The target is a bacterial YCII-related domain-containing protein.

Target sequence: MRFMMLMIPLGYENAPPDVQLDPERVAAMMRYNEALKDAGVLITLDGLHPPSMGARVSFATGVPVVTDGPFVEAKEVLGGYWMIEVASREEAIAWAKKCPASPNEIIEIRQVQEMSDFPPDVQQAAAGLEELKK

Starting nanobody, numbered sequentially along the chain: QLQLQESGPGLVKPSETLSLTCTVSGGSILTGGYLQSWIRQPPGKGLEWIGHINASRNTYYNPSLKNRVTISVDTSKNQFSLKLSSVTAADTAVYYCARLTGHMFAITSRGQGTLVTVSS

Backbone model:
């Protein structure tokens, strides 16, 4: 089963581009990421730039509209993610609990959809999806 | 693809300065959101973070190494360097240069490592 662990640093909507760091936190996070890798559960991870460097495309008016960040009233914005492969949701939660996260950080755990999660007729209709992933 | 390569002496005498250079290819060393970093692994021990430099050239060092660490950049050569002063046998380790993500501290790229032995 594939899960995303979504890092949500509260206040990141106002973060500067450069990271201000507690050195002990850096060392602890490196050990955590290596533990995921050594256990064979880590698929990939990356950090995301702050919303001020991002954009939204909305379709509510019937045509695409682009809005540059930062976004008004945005809360709980993403700062990064892990993608992991584990046996269960409980195992994903157990890994997230081991993260040396700061008190202002939340890890949201979301299961990645697999083709086997869909009805057979949806699977047949989505046969071209594998070509789009190329 | 981004590649990192460590270079420098493999043997350093006690009380002298350990000096290493990381040469980066396939990308710029001053890319926002990434940390150009030095890490080490002493024999039989886990990884230890030494320090890093961010895209704004701010440096951050492991306080356990006190004020013995200096990290610098040379953008003309796409290189960053480590100096560790007043070395002892405890500084014997495999030294790696690495690129970390700013919020996740993920090693996105790492050199192969170079053994530095502190010996008289």

Every structure and effect on binding described here comes from computation, not experiment.

## Round 1

Q: Classify the effect of the binder substitutions H52I in CDR2 and F105N in CDR3 on affinity: enhancing, neutral, or detrimental?

A: Detrimental, by prediction. Both positions give up an aromatic ring, but neither design can be placed reliably on the target, so contacts cannot explain the decline. The starting design remains the parent sequence.

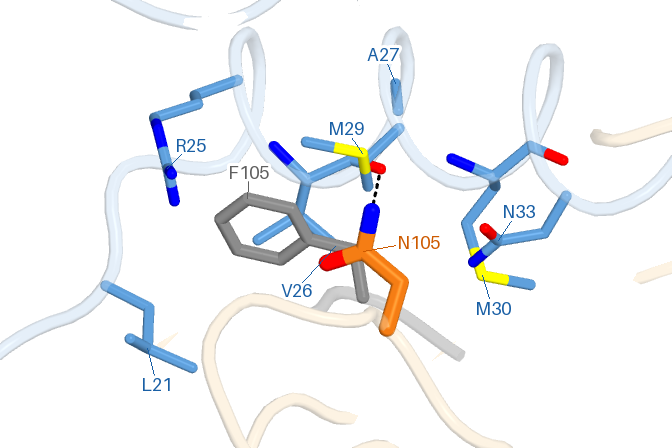
F105N, with the old side chain gray, the new one orange, and target residues including L21, V26 and M29 blue. Throughout, dashed lines are the polar contacts of just the one model drawn; a bond that most other predictions lack is treated as absent in the text.

## Round 2

Q: Could A106V and I107W cost the binder some of its grip on the target?

A: Yes, the predicted grip loosens. Both substitutions add hydrophobic bulk to CDR3, though with the binding geometry still uncertain, there is no telling what that bulk meets. Neither is kept.

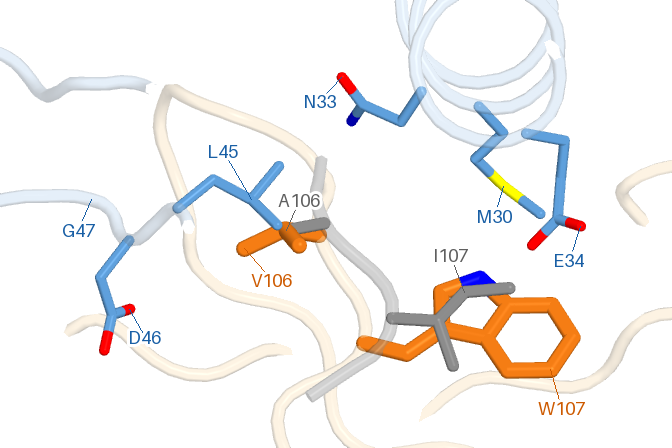
A106V and I107W, shown with target M30, N33, L45 and D46.

## Round 3

Q: What would you expect L100P, G102I and F105G to do to the strength of binding, if anything?

A: They are expected to weaken it. Introducing proline and relocating a glycine could change the shapes open to CDR3, but there is no dependable model of the complex to check this against. The parent sequence stands.

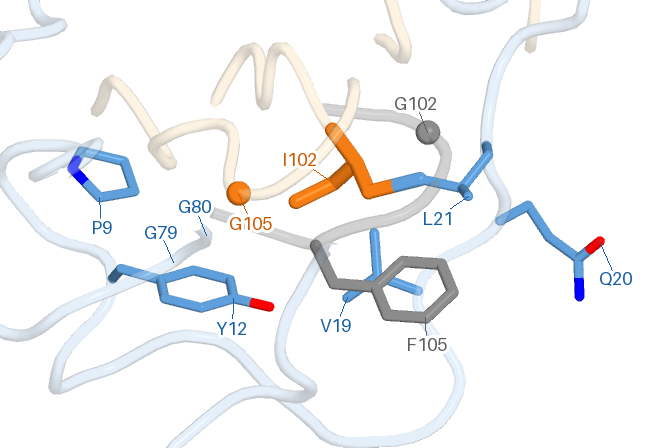
F105G and G102I with target Y12, V19 and L21, the old binder superimposed on the new pose.

## Round 4

Q: Tell me what M104D and F105Y do to affinity for the target.

A: They lower the predicted affinity and are discarded. CDR3 trades a hydrophobic methionine for a charge and gains a hydroxyl next door. Its placement remains unresolved, leaving the cause open.

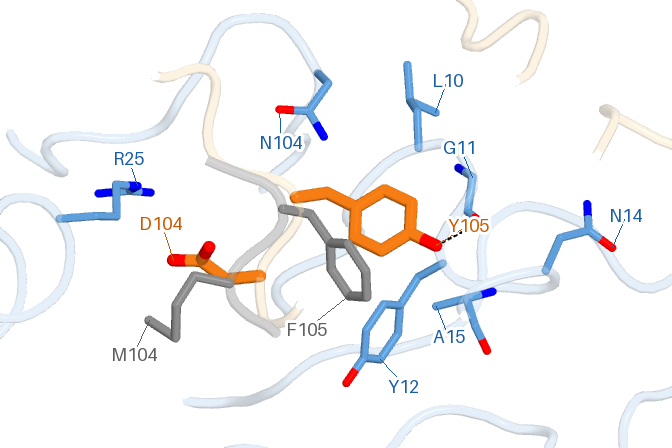
F105Y and M104D with target Y12, N14 and R25, the old binder superimposed on the new pose.

## Round 5

Q: Are N58S, Y60N and G102Y together enhancing, neutral, or detrimental for affinity?

A: Strongly enhancing, by prediction, and the binder now adopts a well-defined pose. In CDR2, S58 and N60 both hydrogen-bond to target Q20, while N60 also bonds to the backbone of target L21 and rests against P23. In CDR3, Y102 hydrogen-bonds to target D18 and lies against L21.

Short polar side chains seem suited to this target loop's exposed polar groups, and tyrosine offers a ring and hydroxyl that glycine lacks. No single substitution can be credited, and all three enter the parent sequence.

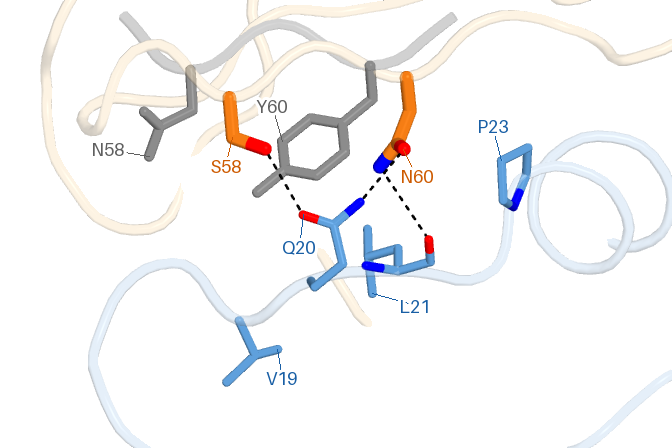
Y60N and N58S beside target V19, Q20, L21 and P23.

## Round 6

Q: Could M104L and A106L, both in CDR3, loosen the binder's hold?

A: Yes, the computed hold loosens greatly. In the parent sequence, M104 nestles among target M7, D46, G80, Y81 and W82, its backbone bonded to target N33, while binder A106 meets target L45 and D46.

The variant has no reliable pose and is dropped. Branched leucine may fit poorly where flexible methionine lies, or be too large for alanine's space.

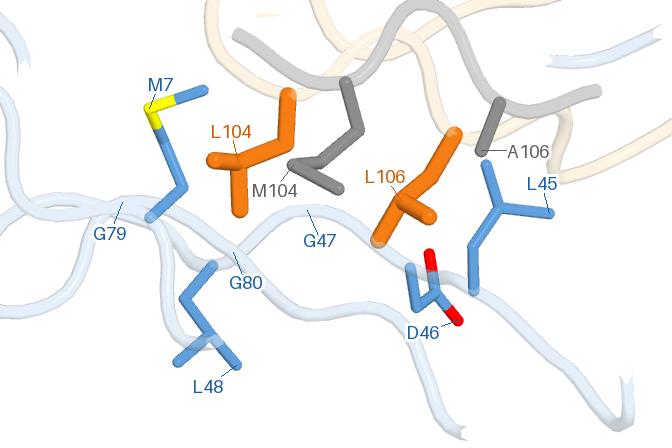
M104L and A106L overlaid on the earlier pose, with target M7, L45, D46 and G80.

## Round 7

Q: Kindly say how you would expect L35I, N60D and T108Y to affect binding.

A: The prediction is much weaker binding, so the parent sequence stays. Binder L35 in CDR1 and T108 in CDR3 only graze target L21 and D46, respectively, whereas N60 hydrogen-bonds to target Q20 and the L21 backbone.

Aspartate lacks asparagine's hydrogen-bond donor, which could matter here. The variant cannot be positioned with confidence, however, so the other substitutions may be just as responsible.

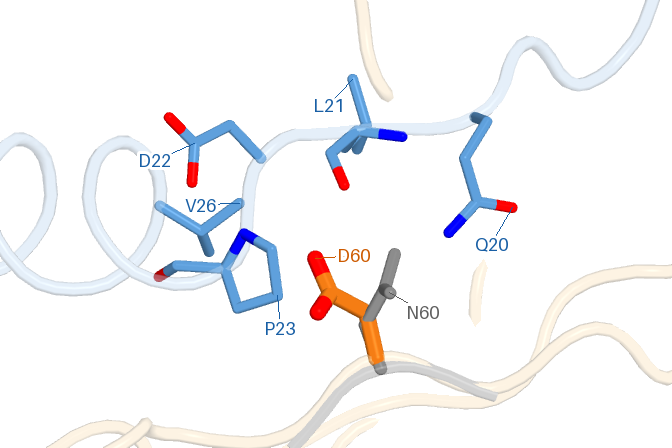
N60D overlaid on the earlier pose, with target Q20, L21, D22 and P23.

## Round 8

Q: Tell me how S56I, Y102G and F105V change affinity.

A: They lower it sharply in the model. Binder position 56 goes from brushing target D18 to lying against P17 and D18, with a backbone bond to P17. V105 keeps phenylalanine's target partners, L21, V26 and M29. G102, however, loses the bond to target D18 and only skims L21.

The binder shifts, gaining contacts elsewhere but separating its W49, H52 and P63 from the target helix at E24, V26 and A27. Y102 may help hold the pose, though it is not tested alone. Nothing carries forward.

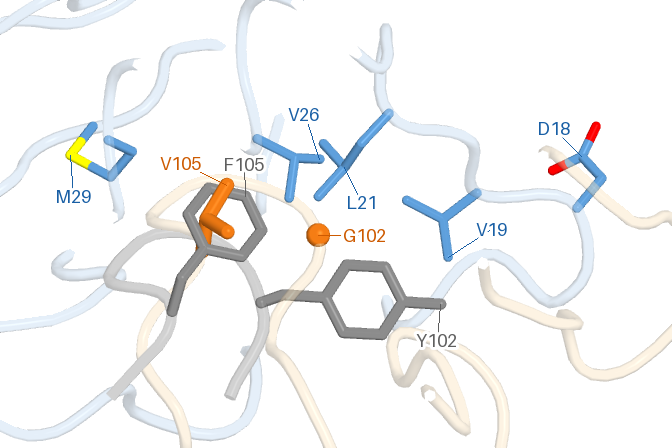
F105V and Y102G with target D18, L21, V26 and M29.

## Round 9

Q: Classify the effect of G33W and F105S on affinity: enhancing, neutral, or detrimental?

A: Enhancing, as computed, and both join the parent sequence. G33 in CDR1 has no consistent target contact, but tryptophan spreads across target Y12, A15, P16, P17 and P50. Proline and tyrosine rings make good partners for a broad aromatic face.

Binder S105 retains target M29 while releasing L21 and V26. Elsewhere, binder I39 reaches target M30, Y102 bonds to the backbone of target P17, and the H103 backbone bonds to target R25. The gains plausibly outweigh the lost phenylalanine packing.

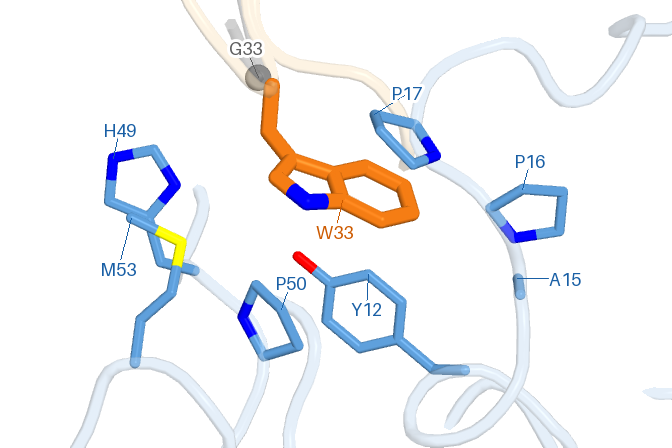
G33W with target Y12, A15, P16, P17 and P50.

## Round 10

Q: Could G32S and H103I cost the binder some grip?

A: No, the predicted grip tightens, and both are kept. In CDR1, position 32 stays peripheral, brushing target H49 as well as P17. In CDR3, I103 preserves histidine's contacts with target P9 and Y12 and its backbone bond to R25, while exchanging target G79 for M7.

Isoleucine probably suits these largely nonpolar neighbours better. Binder S56 also gains a hydrogen bond to target D18, and the two substitutions' contributions cannot be separated.

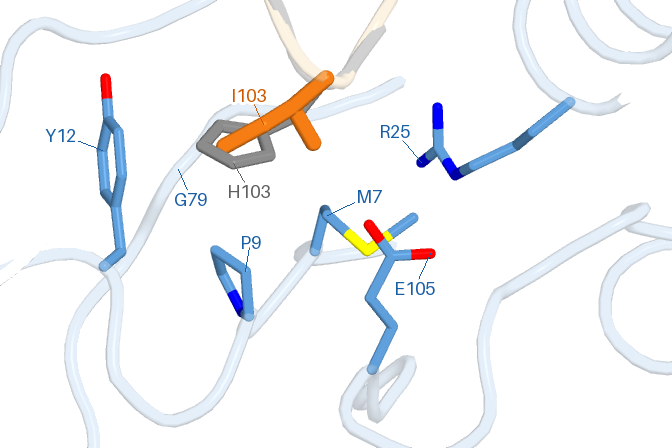
H103I with target M7, P9, Y12 and R25.

## Round 11

Q: What would you expect from W33G and N54D for binding strength?

A: A large predicted loss, so neither is retained. Binder W33 covers target Y12, A15, P16, P17, H49, P50 and M53, while glycine scarcely reaches H49. In CDR2, N54 bonds to the backbone of target D18, whereas D54 puts a negative charge near that acidic residue.

Binder L47, S56 and T59 lose interactions too. Lost packing and charge repulsion probably both contribute.

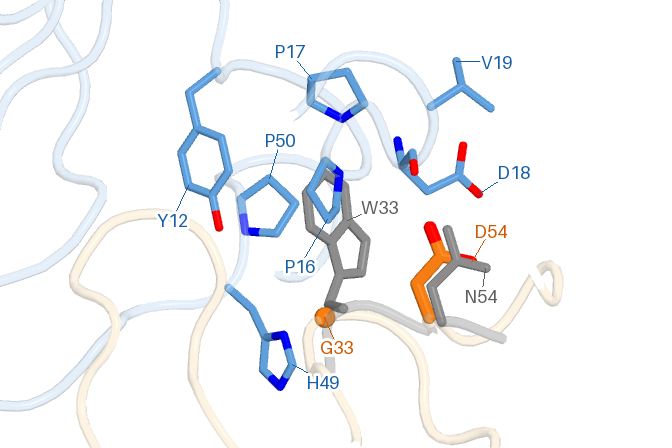
W33G and N54D with target Y12, P17, D18 and H49.

## Round 12

Q: Tell me what Y34F, T59Q and T101I do to affinity.

A: They greatly lower the computed affinity. In the parent sequence, which stands, Y34 in CDR1 both contacts and hydrogen-bonds to target H49. The T59 backbone in CDR2 bonds to target Q20, and T101 in CDR3 sits against target G47.

Phenylalanine removes a hydroxyl, and isoleucine could crowd the close approach to glycine. These remain conjectures, since the variant has no trustworthy pose.

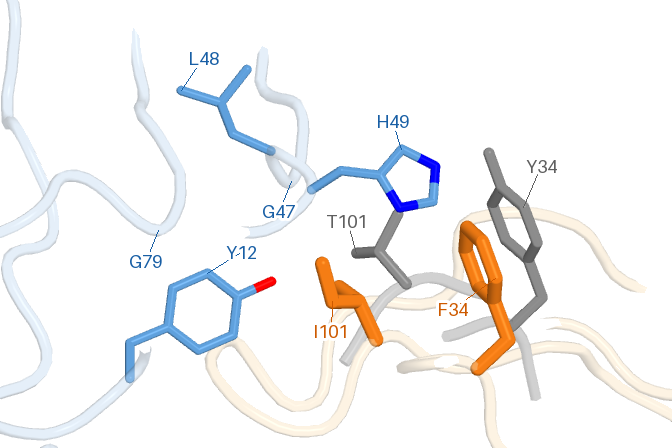
T101I and Y34F with target G47, L48 and H49.

## Round 13

Q: Would you class Y34W with S105R as enhancing, neutral, or detrimental?

A: Detrimental to predicted affinity, and the pair is set aside. Binder W34 still touches target H49 but loses the hydrogen bond, again suggesting a role for the tyrosine hydroxyl. R105 adds target V26 to serine's M29 contact, yet brings a charge to a hydrophobic patch. Binder W33 also loses target M53, and framework I39 and L47 lose target M30.

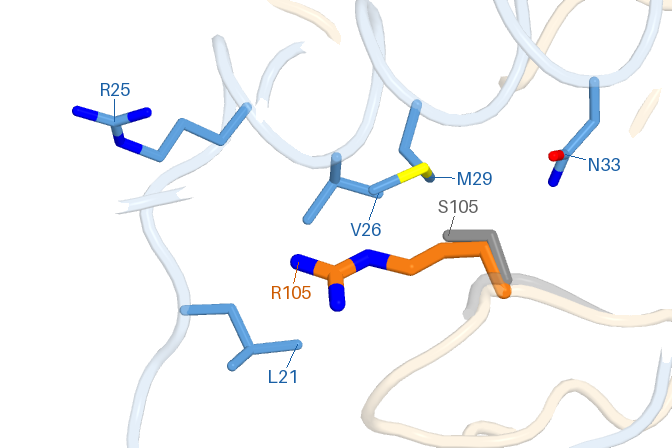
S105R with target R25, V26 and M29.

## Round 14

Q: Could N54D and N60Y, both in CDR2, weaken the binder's grip?

A: Yes, the modelled grip slackens. Binder D54 gives up the bond to the target D18 backbone and only brushes Q20. Y60 bonds to target Q20 and lies against Q20 and P23, but forfeits asparagine's bond to the L21 backbone.

Although binder L100 gains target M30, S56 and T59 lose their bonds to target D18 and Q20. The asparagines appear to support this network better, and both stay.

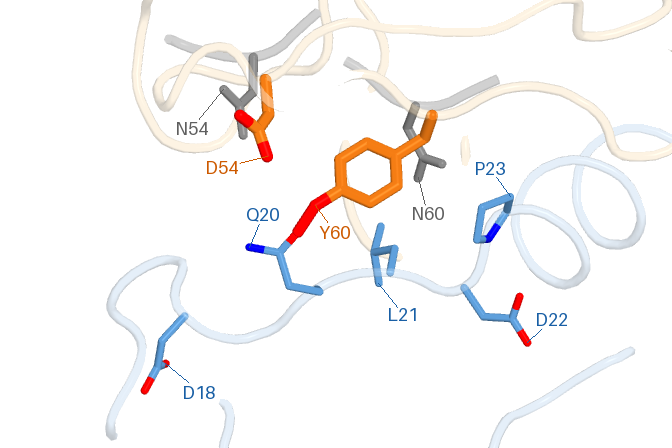
N60Y and N54D with target D18, Q20, L21 and P23.

## Round 15

Q: Kindly say what you would expect S105F and A106Y to do to binding.

A: They are predicted to weaken it greatly and are not adopted. In CDR3, F105 regains target L21 and V26 alongside M29, and Y106 meets target L45 and D46 just as alanine does.

Binder L35 gains target L21, but binder W33, L47 and I103 lose target A15, M30 and M7, respectively. The added bulk may ease these side chains out of place, though neither ring is tested alone.

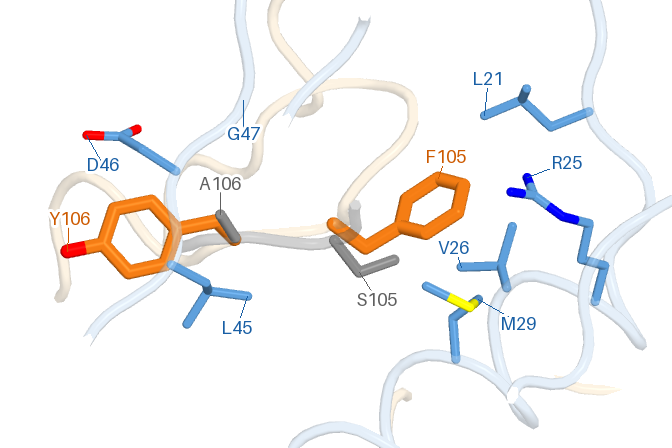
S105F and A106Y with target V26, M29, L45 and D46.

## What the target favors

The best design comes from round 10 and carries G32S, G33W, N58S, Y60N, G102Y, H103I and F105S. Its predicted binding is far stronger than that of the start.

Final sequence: QLQLQESGPGLVKPSETLSLTCTVSGGSILTSWYLQSWIRQPPGKGLEWIGHINASRSTNYNPSLKNRVTISVDTSKNQFSLKLSSVTAADTAVYYCARLTYIMSAITSRGQGTLVTVSS

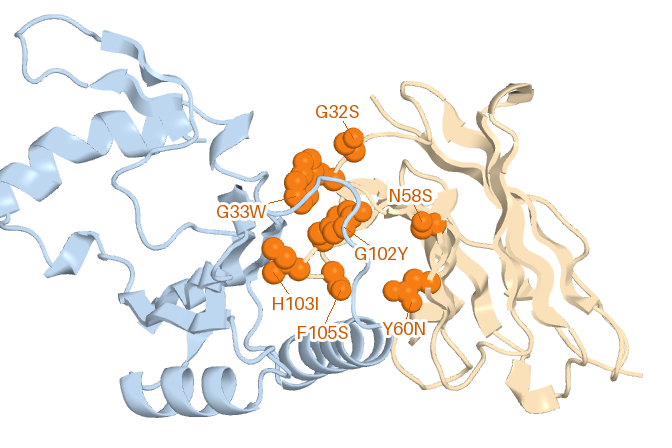
The final complex, with the target pale blue, the binder pale orange, and side chains that differ from the start as orange spheres.

In CDR1, the predictions favor a broad aromatic at 33 against the target's prolines and Y12, and a hydrogen-bonding tyrosine at 34 beside target H49. In CDR2, they favor small, neutral polar residues, N54, S56 and N60, along the target loop from D18 to L21.

In CDR3, they favor Y102 on that same loop, hydrophobic I103 and flexible M104 around target M7, and compact T101, S105 and A106. Binder framework residues I39, L47, W49 and P63 complete the interface along the target's helical surface from P23 to E34.

Because the substitutions come in groups, the cautions are inferences: avoid aspartate at binder positions 54 and 60, removal of the rings at 33 and 102, loss of the hydroxyl at 34, replacement of M104, and extra bulk at 106.